User: What is the target, and where does the binder sit? The binder is a 63-residue minibinder, and these are the sequences.

Target: MAGVRHRPASSTLVSVAVEYRVGPLDLIPERGGILAVAGDVEVGVFRLGGELRAYENRCRHQGGPVCTGEILGRYEAVLEPDGTIAGERVVDAEPRLVCPWHGWEYDLATGRCASDRRFSLKRYQVSVREGDVYVHV

Starting binder: QSEKILEAYHKYMRKVNHAAYVHFEIIEEGRVTSPEHIKKFMKGLDEKLDGFEKEFLEFLKEQ

Expert: The target is a Rieske (2Fe-2S) protein from the Terrabacteria group, possibly a single domain of it. The site combines strand residues, including R74 to L79, E88, R96 and E105, with loops around D82, H102 and S115. The binder meets it with two helices and their connecting loop. Every structure and outcome here is a prediction from modeled complexes, not a measurement.

User: The first trial changes binder R to Y at position 31. What consequence does that have for binding?

Expert: Predicted binding becomes weaker. R31, in the binder's loop, hydrogen bonds to the backbone of target A77 and rests against L79. The variant cannot be placed reliably, but a rigid ring may lack arginine's reach to that backbone. The starting design remains the incumbent, the best so far.

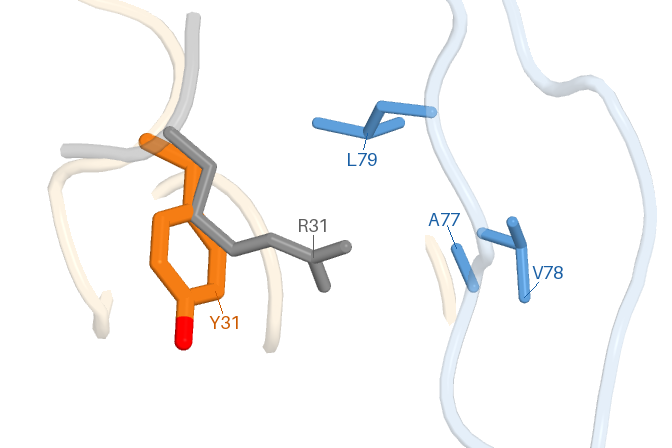
R to Y at position 31 near target A77, V78 and L79, with the old side chain gray, the new one orange and target residues blue. In every panel, a dashed line is a polar contact in that particular model; some don't hold up in repeat predictions, and the text doesn't count them.

User: True or false: H to M at position 37, together with F to V at position 41, would outperform the incumbent.

Expert: True, by a large predicted margin. In the second helix, H37 lies against target D82 and F41 against I85. Afterward, M37 only grazes target P81, D82 and G83, and V41 brushes G83, while binder K40 gains a hydrogen bond to the D82 backbone. Shedding the rings may let the helix settle better against this loop, though neither mutation can be credited alone. Both are carried forward.

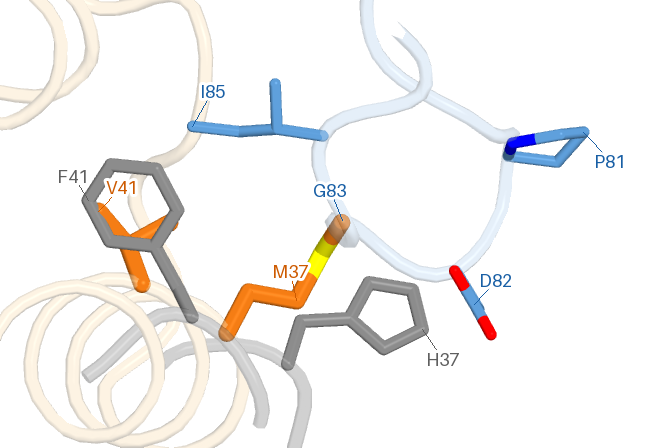
H to M at position 37 and F to V at position 41, near target P81, D82, G83 and I85.

User: Tell me whether K to Y at position 40 gains or loses affinity.

Expert: It loses much of its predicted affinity and is dropped. Binder K40 hydrogen bonds to the backbone of target D82, and the variant has no dependable placement. A flexible, positive side chain probably suits this acidic spot better than a neutral ring.

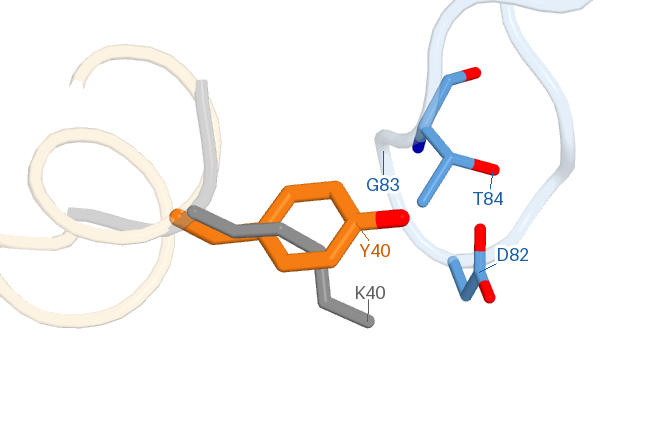
K to Y at position 40, overlaid on the earlier design's pose, near target D82, G83 and T84.

User: What does V to E at position 41 do to binding?

Expert: Modeled binding becomes far weaker, so valine stays. Binder V41 touches target G83 only lightly, and the variant's position is uncertain. So slight a contact hardly explains the loss, but glutamate may bring an unwelcome charge near a loop containing acidic D82 and nonpolar I85.

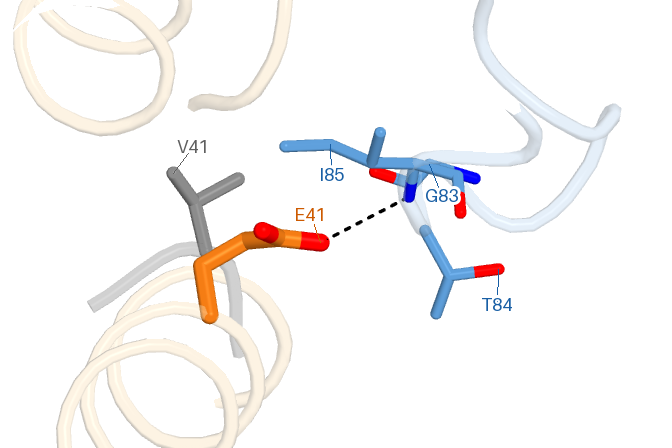
V to E at position 41, near target G83, T84 and I85.

User: True or false: R to M at position 14 would beat the incumbent.

Expert: False, it is predicted to fall far short. R14, in the first helix, hydrogen bonds to the backbone of target P100 and nestles against P100, H102 and G103. No trustworthy complex emerges with methionine, which is long and flexible but cannot donate that bond. Arginine is kept.

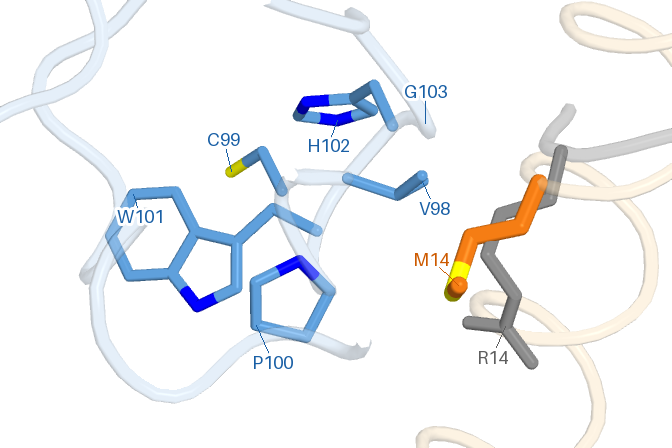
R to M at position 14, beside target V98 through G103.

User: Does E to L at position 25 gain or lose affinity?

Expert: It loses heavily in predicted affinity and is discarded. Binder E25, in the first helix, forms salt bridges with target R74 and R96. The variant finds no clear binding arrangement, plausibly because leucine leaves those positive charges without their partner.

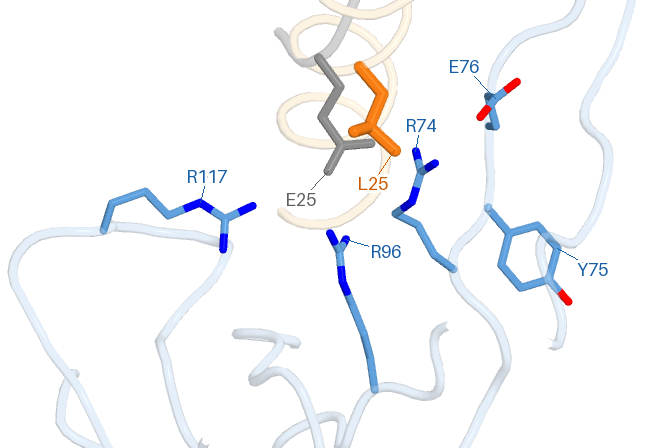
E to L at position 25, overlaid on the earlier design's pose, near target R74, R96 and R117.

User: What consequence does M to Q at position 13 have?

Expert: Essentially none; predicted binding is about the same. Both side chains lie against target H102, suggesting that this contact tolerates a polar residue of similar length. Further along the helix, binder Y21 trades its contacts with target E105 and S115 for a hydrogen bond to R96. The incumbent keeps M13.

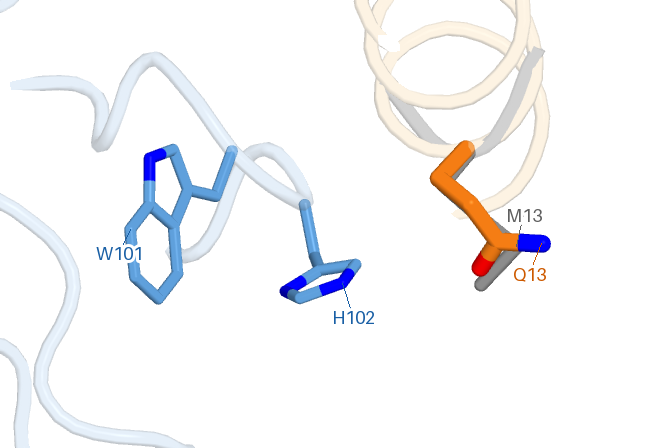
M to Q at position 13, near target W101 and H102.

User: True or false: H to N at position 18 would outperform the incumbent.

Expert: False, it is expected to do far worse, so histidine stays. Binder H18 leans on target Y75 and hydrogen bonds to E88. The variant's placement is unresolved. Asparagine can also hydrogen bond, but may be too small to reach E88 while covering Y75.

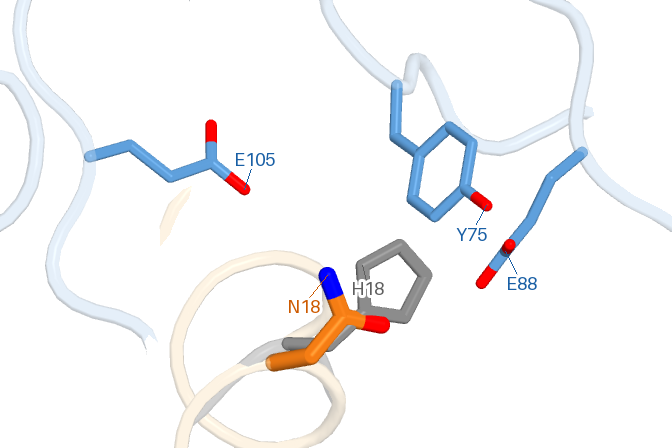
H to N at position 18, near target Y75, E88 and E105.

User: Tell me whether R to F at position 31 gains or loses affinity.

Expert: It loses a great deal of predicted affinity and is set aside. Phenylalanine could in principle cover target L79, but its side chain cannot replace arginine's hydrogen bond to the A77 backbone. As with tyrosine, the modeled complex is too uncertain to show new contacts.

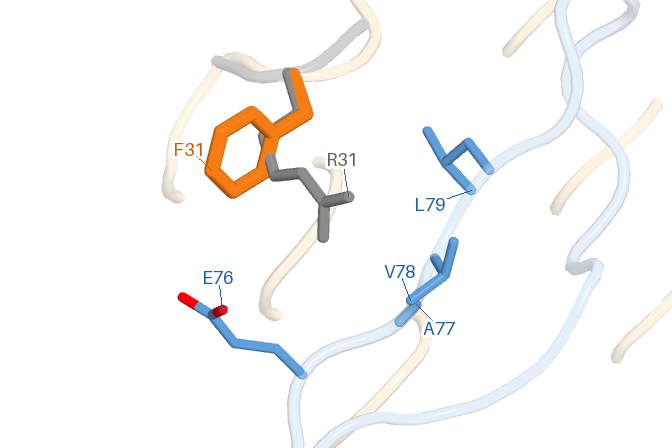
R to F at position 31, beside target E76 through L79.

User: How does I to K at position 26 affect binding?

Expert: Computed binding becomes weaker. Binder I26 fits against a nonpolar patch of target A77, L79 and I85. Lysine keeps A77 and L79 and hydrogen bonds to the A77 backbone, but loses I85. Binder R31 loses its hold on A77 and L79, and K40 trades its backbone bond to D82 for simple contact. Binder V22 gains contact with target E76. The new hydrogen bond seems to come at R31's expense, and I26 is retained.

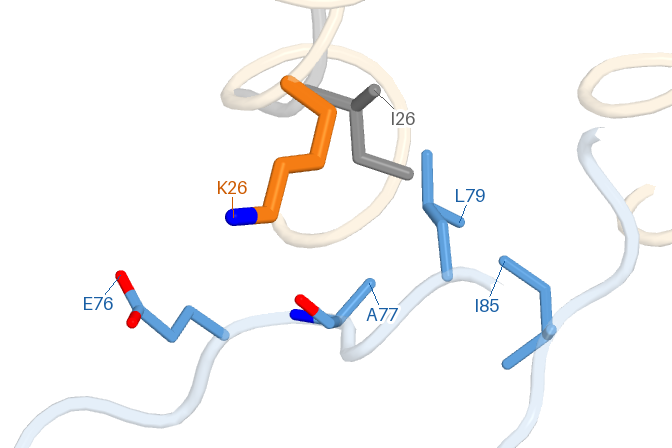
I to K at position 26, near target E76, A77, L79 and I85.

User: True or false: R to E at position 14, with R to Q at position 31, would beat the incumbent.

Expert: False, the pair is predicted to underperform badly, and neither is kept. The arginines hydrogen bond to the backbones of target P100 and A77, respectively, and the variant cannot be confidently positioned. Glutamate cannot donate such a bond and glutamine has less reach, but their separate effects are unknown.

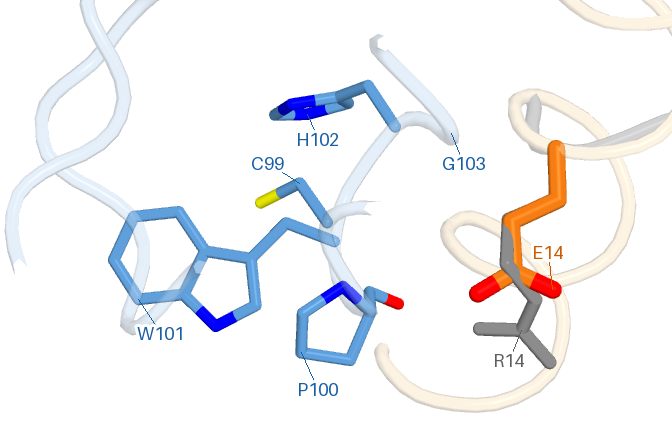
R to E at position 14, overlaid on the earlier design's pose, beside target C99 through G103.

User: Does R to H at position 31 gain or lose affinity?

Expert: It loses predicted affinity by a wide margin, again without a reliable complex, so R31 stays. Histidine can donate a hydrogen bond, as tyrosine and glutamine can. Reaching the target's A77 backbone while lying along L79 therefore seems to need more, perhaps arginine's length, flexibility and charge.

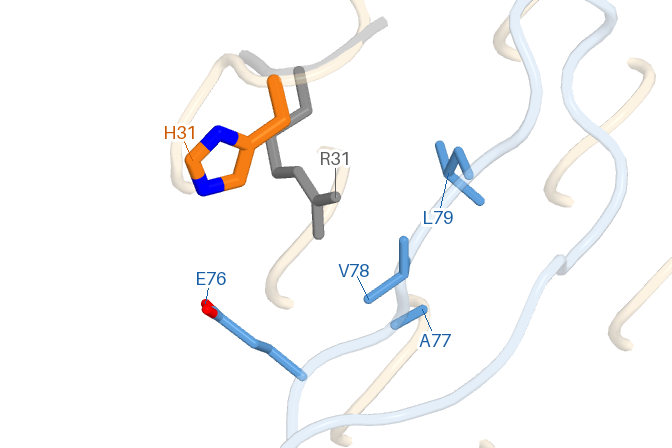
R to H at position 31, beside target E76 through L79.

User: What consequence does Y to R at position 21 have?

Expert: Predicted binding becomes much stronger. Binder Y21, in the first helix, contacts target E105 and hydrogen bonds to S115. Arginine forms a salt bridge with E105, hydrogen bonds to the Y75 backbone and rests against A114. These gains apparently outweigh its closeness to positive target R96 and the loss of binder E29's salt bridge with R74. This variant becomes the incumbent.

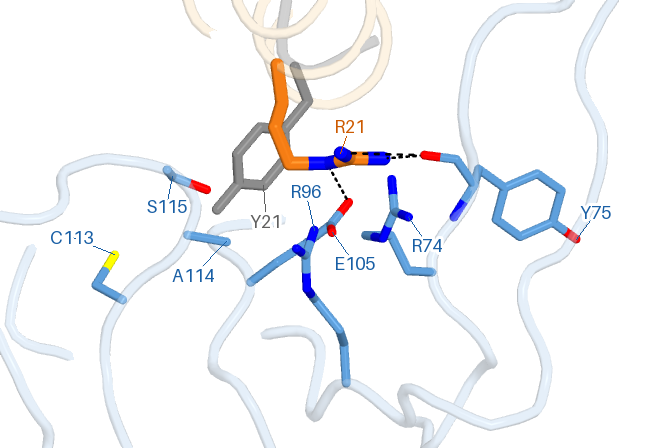
Y to R at position 21, near target Y75, R96, E105, A114 and S115.

User: True or false: H to F at position 10 would outperform the incumbent.

Expert: False, the two roughly tie in the predictions. Binder H10 sits against target W101, and phenylalanine keeps that contact while adding H102. Either ring appears adequate, and the extra contact brings no clear benefit. H10 remains.

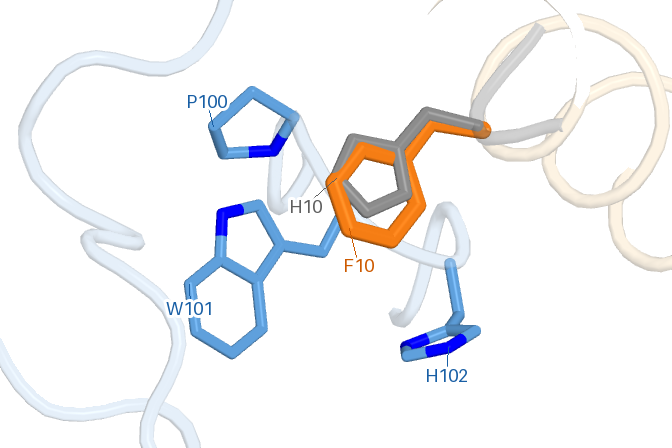
H to F at position 10, near target P100, W101 and H102.

User: Tell me whether R to E at position 21 gains or loses affinity.

Expert: It loses sharply in predicted affinity. Glutamate forms a salt bridge with target R96, hydrogen bonds to S115 and touches A114. However, it gives up the Y75 backbone bond and puts negative charge beside E105, formerly arginine's partner. With tyrosine also trailing arginine, pairing with E105 seems more valuable here than pairing with R96. R21 is kept.

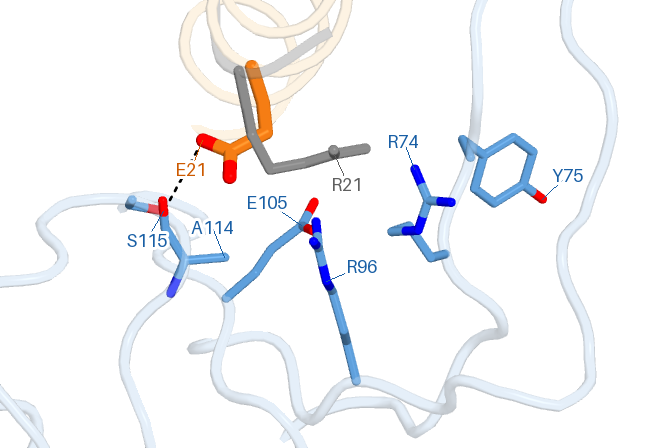
R to E at position 21, near target Y75, R96, E105, A114 and S115.

User: What does A to K at position 20 do to binding?

Expert: Modeled binding becomes stronger, and the mutation is kept. Neither side chain at this first-helix position makes lasting contact with the target. Elsewhere, binder E28 gains a salt bridge with target R117, and E29 recovers its bridge with R74. The effect looks indirect, and the contacts do not show how lysine causes it.

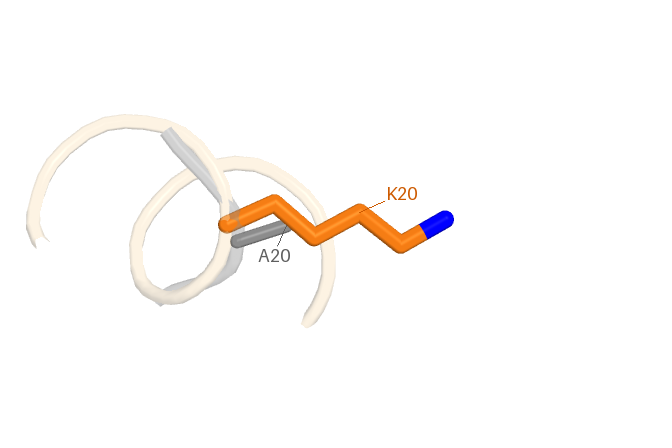
A to K at position 20, with no target residue close enough to draw.

User: Which design is best overall?

Expert: The best carries A to K at position 20, Y to R at position 21, H to M at position 37 and F to V at position 41. Its predicted binding is far better than the starting design's, and its interface is modeled with confidence. In this complex, R21 still lies against target E105, but its backbone hydrogen bond goes to A114.

Final binder: QSEKILEAYHKYMRKVNHAKRVHFEIIEEGRVTSPEMIKKVMKGLDEKLDGFEKEFLEFLKEQ

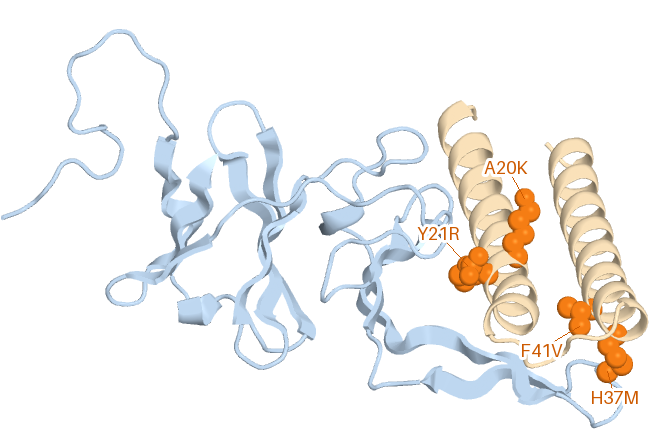
The whole final complex, with the target pale blue, the binder pale orange and side chains that differ from the start as orange spheres.

User: What does this target want from a binder?

Expert: The predictions favor long, positive side chains that reach the target's backbone: binder R14 at P100, R31 at A77 and K40 at D82, along with R21 beside acidic E105. They also favor acidic binder E25 between target R74 and R96, H18 spanning Y75 and E88, and nonpolar I26 against A77, L79 and I85.

Binder M37 and V41 are favored as a pair, and K20 helps without steady target contact. Position 10 accepts histidine or phenylalanine, and position 13 methionine or glutamine. The predictions argue against rings at binder positions 31 and 40, glutamate at 21 or 41, lysine at 26, asparagine at 18, and nonpolar replacements at 14 or 25.